The target is a pyridoxamine 5'-phosphate oxidase family protein from Kocuria: MTDQNPEPAAVLAAFVQRHPGGVLATHPAEGDFPEAAWVNLAVTGSGTIVFATDRRARKALNIGSRPEVSLVVVSGQGQEIQMEALARVLGGSEAEHAADALAIAHGESAEDPAYLCVVGLEPRWMRWVDVETSPPVMEENDL

The starting design is a 63-residue minibinder: SKDFLKLALLQLAKFQLRHSSSFSDRKKEALEKFKDAAEAYVDDDDAEEEMDKAADDFYDELD

Structure prediction before any mutation:
């Protein structure tokens, strides 16, 4: 009775905090193919998953065109989270908190400050996969 | 004192424990240590480094 089901959003945030990078997939603003790229990730004190990019980069333009994204984060040891999220460009104090979290996780950004764009993710769905278990685990949650 | 991320790390460790029945004894032991260190970190900010090591030991442990 003392063990309760962990909240999916908390598991997601903690997993990203432990494995602070992943492959982000975005809808192309131009062209036909999904676009995927590595992003360094951080999690703010409130639990928001964030990354930084140049606002002129393809992933930033794609998000501005259509905010639905997906992300894969892996431990390197058989655990993987797949998520679907809405991306939004952060401003004000929220962007400052996110930039601080990114600096703690990855050091100072190499992005030109004039073009720095900090993006937060609002998760809507996730799948946990673990291939180190027998049988392998797969669990899905709406968020 | 407590914040979201401390509690979230403990929840991750508990979630992993729920799915740990097929892990080797070494991996289970590392996971129990991670859970215990995450609990300590909830109560004591100074336990962060110990928690980080325990989490890394678990996620680097190979079966």
């Amino acid at each position: 009775m003392t063990d309760q089901n962990p909240e999916p959003a908390a598991v997601l945030a903690a997993f990203v905090q432990r494995h602070p990078g992943g492959v982000l997939a975005t809808h192309p603003a131009e062209g036909d193919f999904p676009e995927a790229a590595w992003v360094n990730l951080a999690v703010t004190g409130s639990g928001t998953i964030v990354f930084a990019t140049d606002r002129r980069a393809r992933k930033a333009l794609n998000i501005g065109s259509r905010p639905e994204v997906s992300l894969v984060v892996v431990s390197g040891q058989g655990q993987e989270i797949q998520m679907e999220a809405l991306a939004r460009v952060l401003g004000g104090s929220e962007a400052e908190h996110a930039a601080d979290a990114l600096a703690i996780a990855h050091g100072e950004s190499a992005e030109d400050p004039a073009y720095l764009c900090v993006v937060g993710l609002e998760p809507r769905w996730m799948r946990w996969v673990d291939v180190e278990t027998s049988p392998p685990v797969m669990e899905e949650n709406d968020l | 004192s407590k914040d979201f991320l401390k509690l979230a790390l403990l929840q991750l460790a508990k979630f992993q424990l729920r799915h740990s029945s097929s892990f080797s004894d070494r991996k289970k032991e590392a996971l129990e240590k991670f859970k215990d260190a995450a609990e300590a970190y909830v109560d004591d900010d100074d336990a962060e480094e110990e928690m980080d090591k325990a989490a890394d030991d678990f996620y680097d442990e190979l079966d």

The site centres on a target helix, where A10, V11, A13, A14 and F15 form a nonpolar surface beside Q17 and R18. Binder helix 1 lies along it and reaches target W128, the following loop meets target residues between E132 and E139, and binder helix 3 covers target R18 and H19. All structures here are predictions, and every statement about binding comes from computed assessment of their interfaces, not from measurement. Mutations always refer to the binder, and each variant is made from the best design so far, called the reference.

The first variant is L12Q/D60F. Binder L12, in helix 1, rests on target A14 and F15, while D60, in helix 3, grazes target Q77. The pair is predicted to impair binding severely, and no reliable complex emerges. Burying a polar amide in a nonpolar patch is a plausible cause, though D60F may contribute.

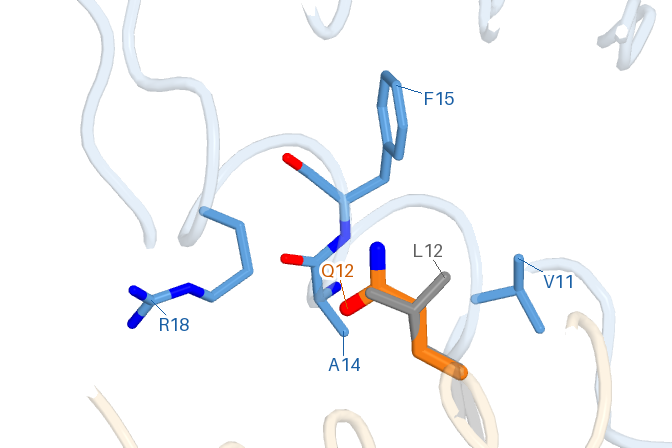
L12Q laid onto the reference pose near target V11, A14, F15 and R18, with the old side chain gray, the new one orange and target residues blue. In every panel, a dashed line is a polar contact in that particular model; only those that persist from model to model count as bonds in the text.

L9Q changes a helix 1 leucine that lies against target A14 and R18. This variant outperforms the starting design in silico and becomes the reference. Glutamine keeps both contacts and adds hydrogen bonds to target Q17, R18 and the A14 backbone, although binder D56 loses its salt bridge to target R18. An amide probably suits this polar edge better than a hydrocarbon does.

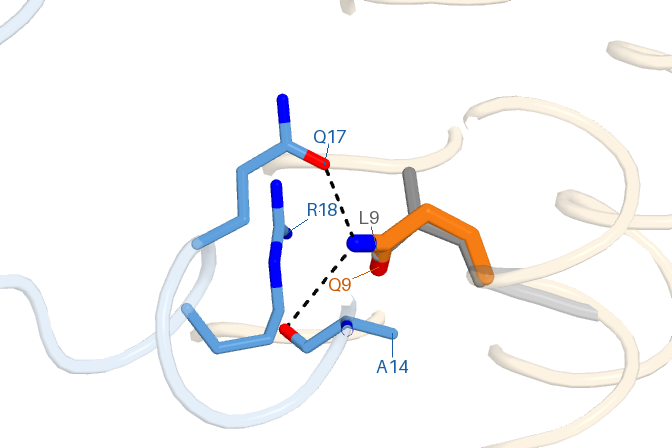
L9Q with target A14, Q17 and R18.

K14L/D60Y replaces two charged residues that only brush the target, at P6 and Q77 respectively. It underperforms badly in silico and cannot be placed with confidence. Such light contacts do not explain so large a loss.

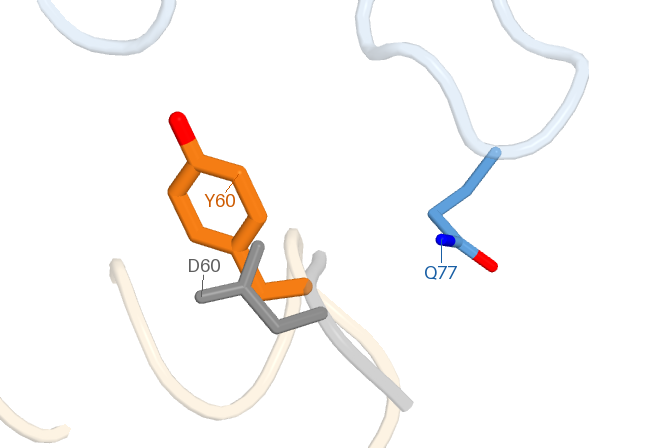
D60Y laid onto the reference pose beside target Q77.

In S1L/K27N, the binder's first residue starts out just reaching target G45, and K27, in helix 2, skims target Q79 and E132. The combination is predicted to impair binding. The leucine settles against target G45 and S46, but binder F4 loses its contact with S46, and N27 finds no steady partner. The new packing may simply come at the expense of the old.

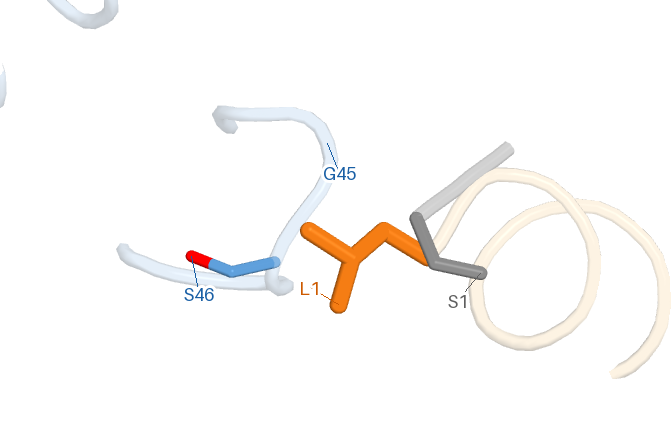
S1L beside target G45 and S46.

L5K/L62V alters a helix 1 leucine that sits against target G45 and a near-terminal leucine that grazes target Q77. In silico, it underperforms the reference. The valine remains peripheral, whereas the lysine brings a positive charge close to target R18. Repulsion is a reasonable suspect, though the mutations are not tested separately.

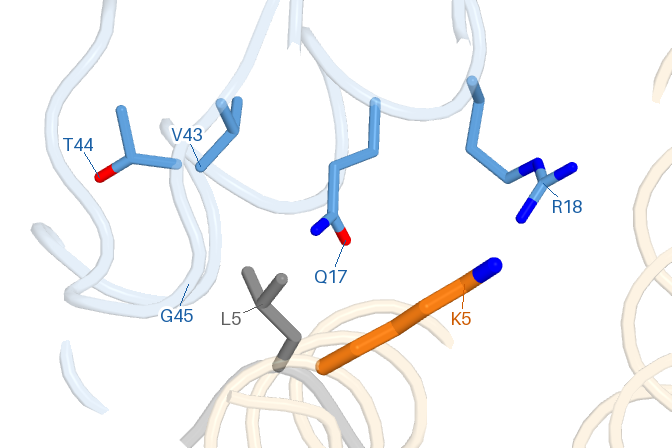
L5K among target Q17, R18, V43, T44 and G45.

H19K acts on the binder loop, where histidine lies against target V137 and hydrogen-bonds to E139. This single mutation is predicted to impair binding greatly, leaving no dependable pose. Lysine might seem a natural partner for glutamate, but a flexible chain probably cannot reproduce the ring's combination of packing and directed hydrogen bonding.

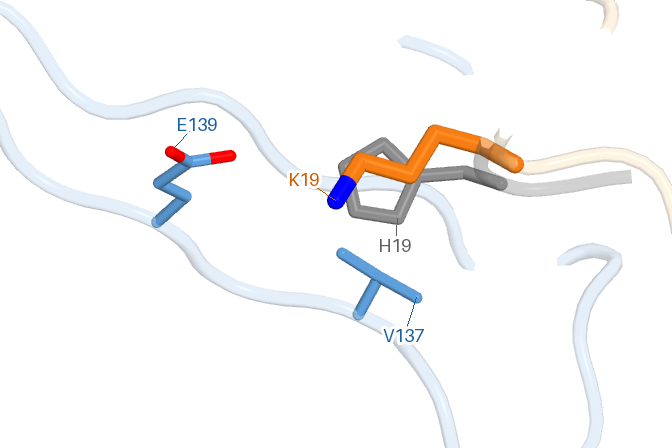
H19K with target V137 and E139.

A8G/Y59R involves both contacting helices: binder A8 touches target A10, and binder Y59 leans on target R18, H19 and S75. The variant underperforms by a wide margin in silico. Both new residues make only glancing contacts, and binder F4 loses target A13. Glycine may loosen helix 1, while arginine removes an aromatic ring and adds positive charge near target R18; either could be responsible.

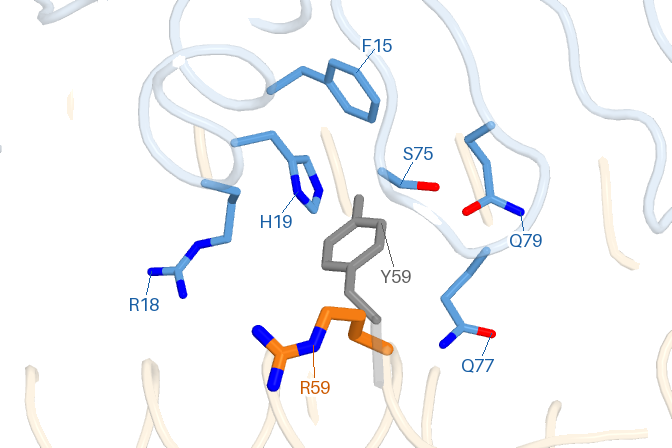
Y59R near target R18, H19, S75 and Q77.

A8D/Q16T changes the same alanine over target A10, together with the helix 1 glutamine that rests on target W128. Binding is predicted to be strongly impaired, and the binder's placement becomes uncertain. Aspartate would put a charge against a nonpolar surface, and the shorter, branched threonine may not reach the tryptophan.

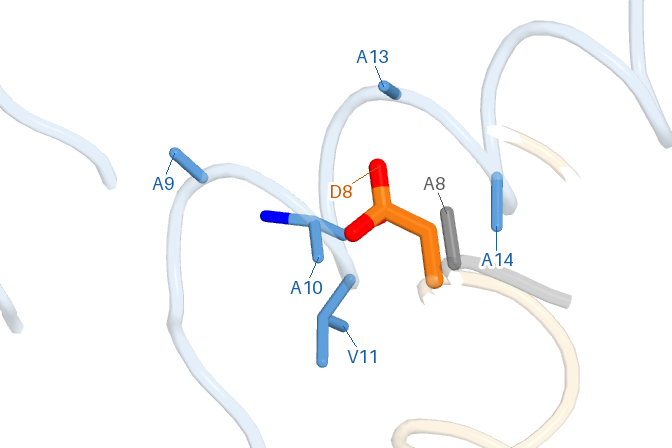
A8D laid onto the reference pose near target A10, A13 and A14.

L5D/K27E introduces two acids, replacing the leucine on target G45 and the lysine that skims target Q79 and E132. The result underperforms in silico. Aspartate only brushes target Q17, T44 and G45, glutamate has no lasting contact, and binder F4 loses target S46. Reduced nonpolar packing at position 5 would fit both this variant and the one containing L5K.

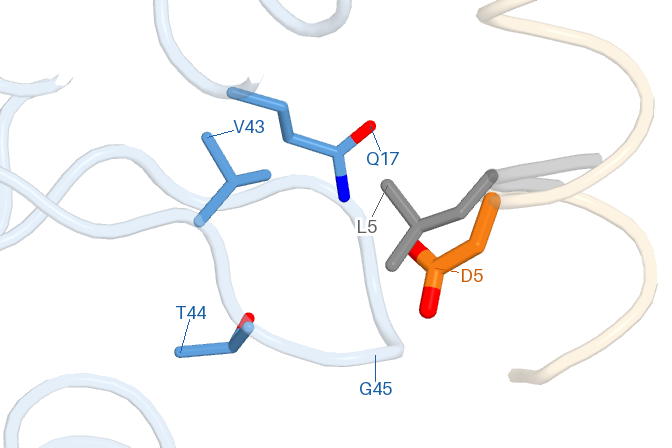
L5D with target Q17, V43, T44 and G45.

Q9S/L12V shortens two helix 1 side chains: Q9, hydrogen-bonded to target A14, Q17 and R18, and L12, seated on target A14 and F15. Together they are predicted to impair binding sharply. No trustworthy pose remains to inspect, but both replacements may be too short to reach their partners.

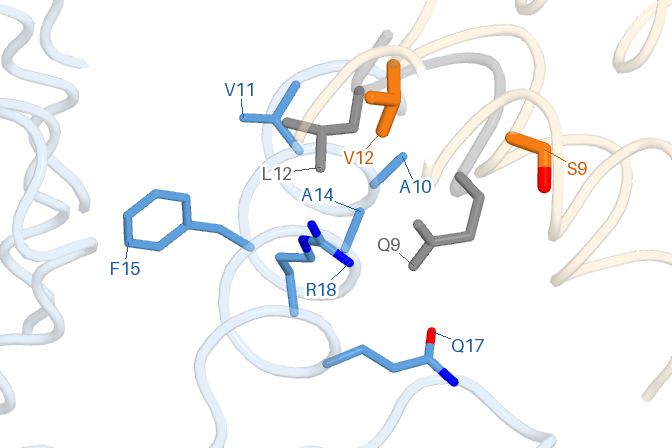
Q9S and L12V facing target A14, F15, Q17 and R18.

F15I/Y59L exchanges two aromatic residues for aliphatic ones. Binder F15 nestles among target P6, V11 and W128, while binder Y59 covers target R18, H19 and S75. This variant heavily underperforms the reference in silico and yields no convincing complex. Hydrophobicity alone appears insufficient, so at least one position may need the breadth of a ring.

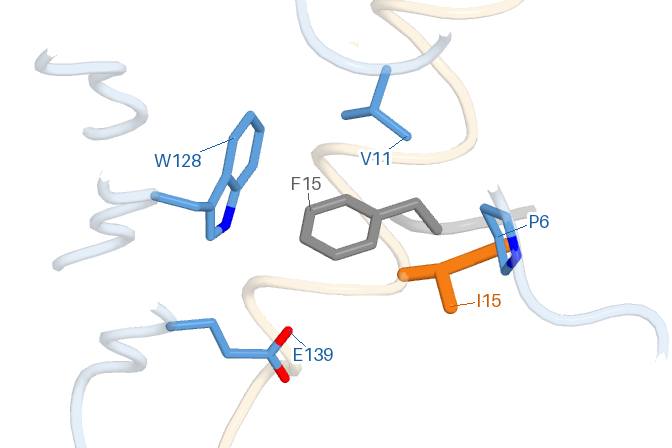
F15I laid onto the reference pose among target P6, V11, W128 and E139.

L12F/Q16M replaces the leucine on target A14 and F15 and the glutamine on target W128. Predicted binding is essentially unchanged, and the reference stays. Phenylalanine extends its reach to target V11 and W128, and methionine keeps the W128 contact, but binder Q9 loses its hydrogen bonds to target A14 and R18. Gains and losses may cancel.

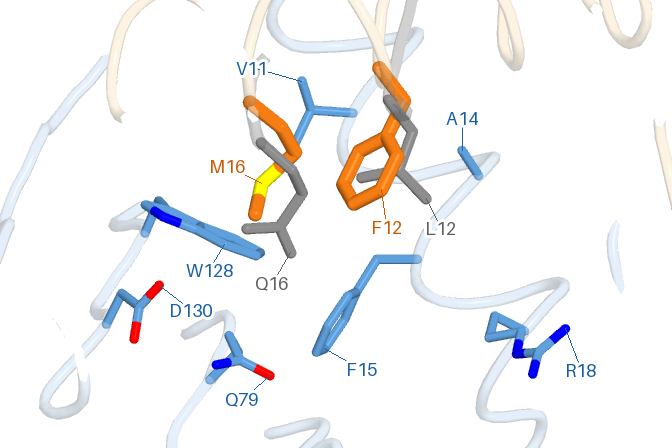
L12F and Q16M with target V11, A14, F15 and W128.

Q16M/S22G pairs the same substitution over target W128 with a change in the binder loop, where S22 touches target S134 and hydrogen-bonds to its backbone. A large impairment of binding is predicted. Methionine still meets the tryptophan, while glycine hardly reaches S134. Losing the loop's hydrogen bond may matter, but neither mutation is isolated.

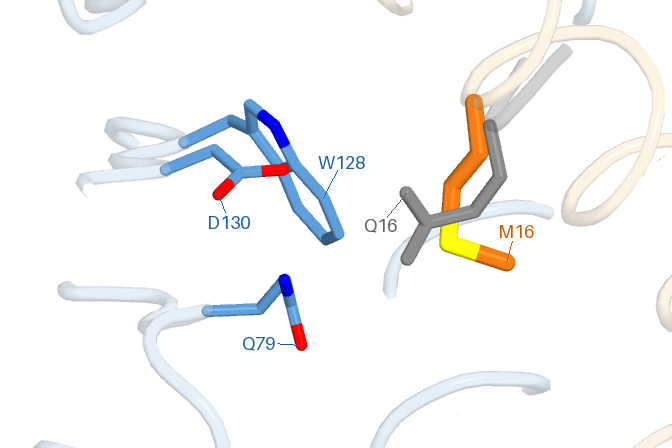
Q16M near target Q79, W128 and D130.

L7K/S22G again removes the serine bonded to target S134, this time alongside a helix 1 leucine with no steady target contact. The pair is predicted to improve binding, and both mutations join L9Q in the reference. Glycine again contributes little contact, but binder S21 now hydrogen-bonds to the S134 backbone, and binder D56 regains its salt bridge with target R18. The substitute loop bonds may explain the contrast with Q16M/S22G. Binder K7 stays clear of the target, so any effect it has is presumably indirect.

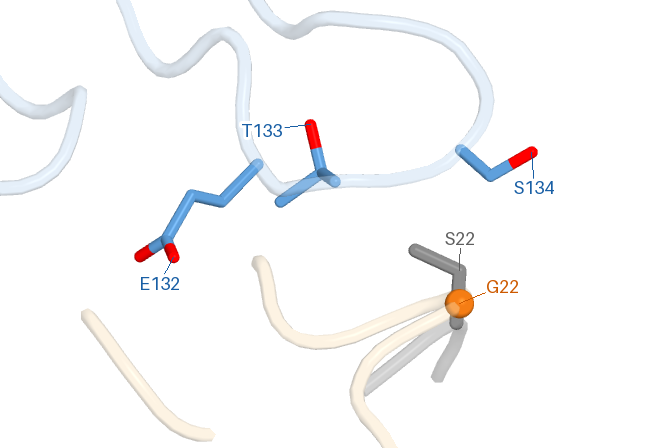
S22G beside target E132, T133 and S134.

A8Y puts a large ring in place of the methyl group facing target A10. It underperforms drastically in silico. Tyrosine contacts target A10 and A13, but binder F4 loses those same partners and binder L5 loses target V43. The extra bulk probably crowds out its neighbours.

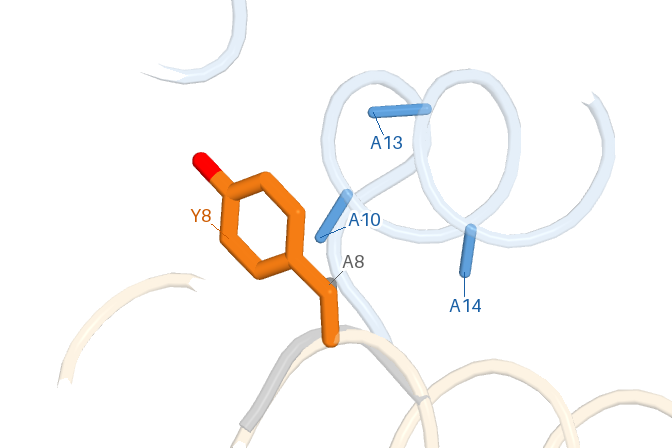
A8Y against target A10, A13 and A14.

L5F enlarges a leucine that, in the current reference, lies against target V43 and G45. The mutation is predicted to impair binding severely. The ring meets target Q17 instead, binder F4 loses target A10 and S46, and binder Q9 loses packing against target A14. Taken with the lysine and aspartate variants, this suggests that leucine's shape matters as well as its nonpolar character.

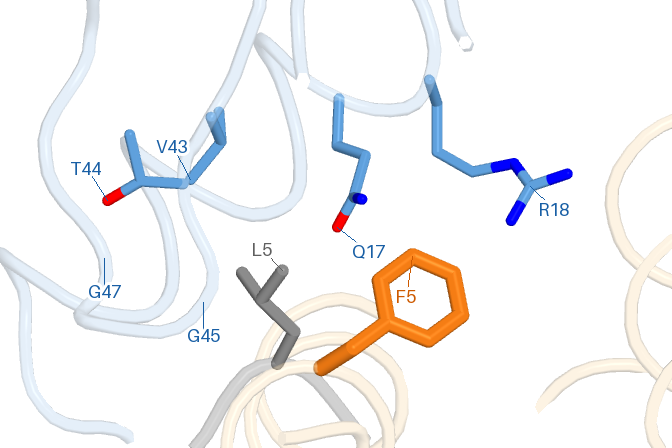
L5F among target Q17, R18, V43 and G45.

Q11A/M51L changes a helix 1 glutamine that contacts target P6 and A10 and hydrogen-bonds to the E7 backbone, plus a helix 3 methionine that grazes target R18. The variant outperforms the reference in silico, and both mutations are kept. Alanine only skims target P6, A10 and V11, leucine stays marginal, and the salt bridge from binder D56 disappears. The contacts do not explain the gain, although alanine's preference for helices could play a part.

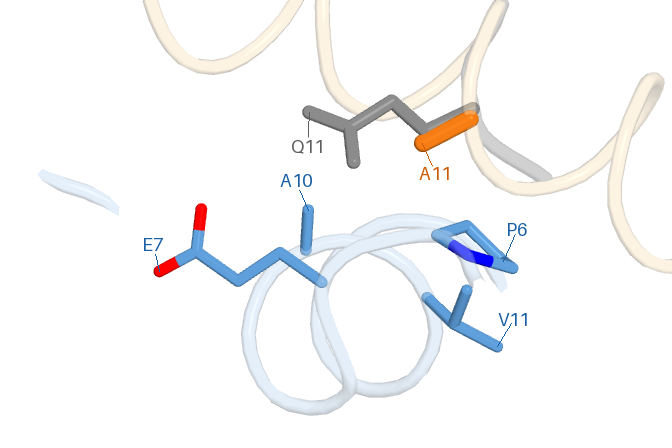
Q11A near target P6, E7, A10 and V11.

The best design overall carries L7K/L9Q/Q11A/S22G/M51L. It far outperforms the starting design in silico, and its interface is predicted with confidence.

Its sequence is: SKDFLKKAQLALAKFQLRHSSGFSDRKKEALEKFKDAAEAYVDDDDAEEELDKAADDFYDELD

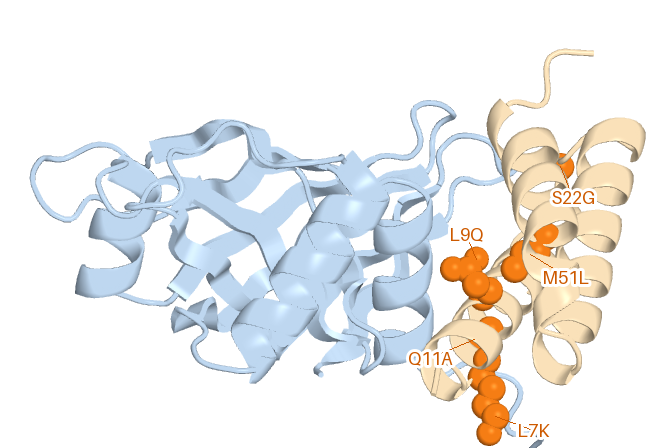
The final complex, with the target pale blue, the binder pale orange and side chains that differ from the start as orange spheres.

For this target, the predictions favor a closely fitted nonpolar face on binder helix 1. That means F4 against target A10, A13, S46 and G47, leucine at position 5 beside target G45, and a small alanine at 8 over target A10. Position 12 suits leucine against target A14 and F15, with phenylalanine tolerated alongside Q16M. Binder F15 supplies a ring among target P6, V11 and W128, and binder Q16 also reaches that tryptophan. At position 9, glutamine bonded to target Q17 and R18 is the one gain traceable to a single mutation.

In the binder loop, the favored arrangement keeps histidine at 19 against target V137 and E139, F23 against target E132 and T133, and hydrogen bonding to the target S134 backbone, here from S21. On helix 3, D52, A55 and Y59 surround target R18 with an acid, a small side chain and a ring. The predictions argue most directly against bulky aromatics at binder positions 5 and 8 and lysine at 19. Paired mutations also caution, less certainly, against charge at 5, glycine or aspartate at 8, shorter side chains at 9 and 12, glutamine at 12, removing the rings at 15 and 59, and adding one at 60.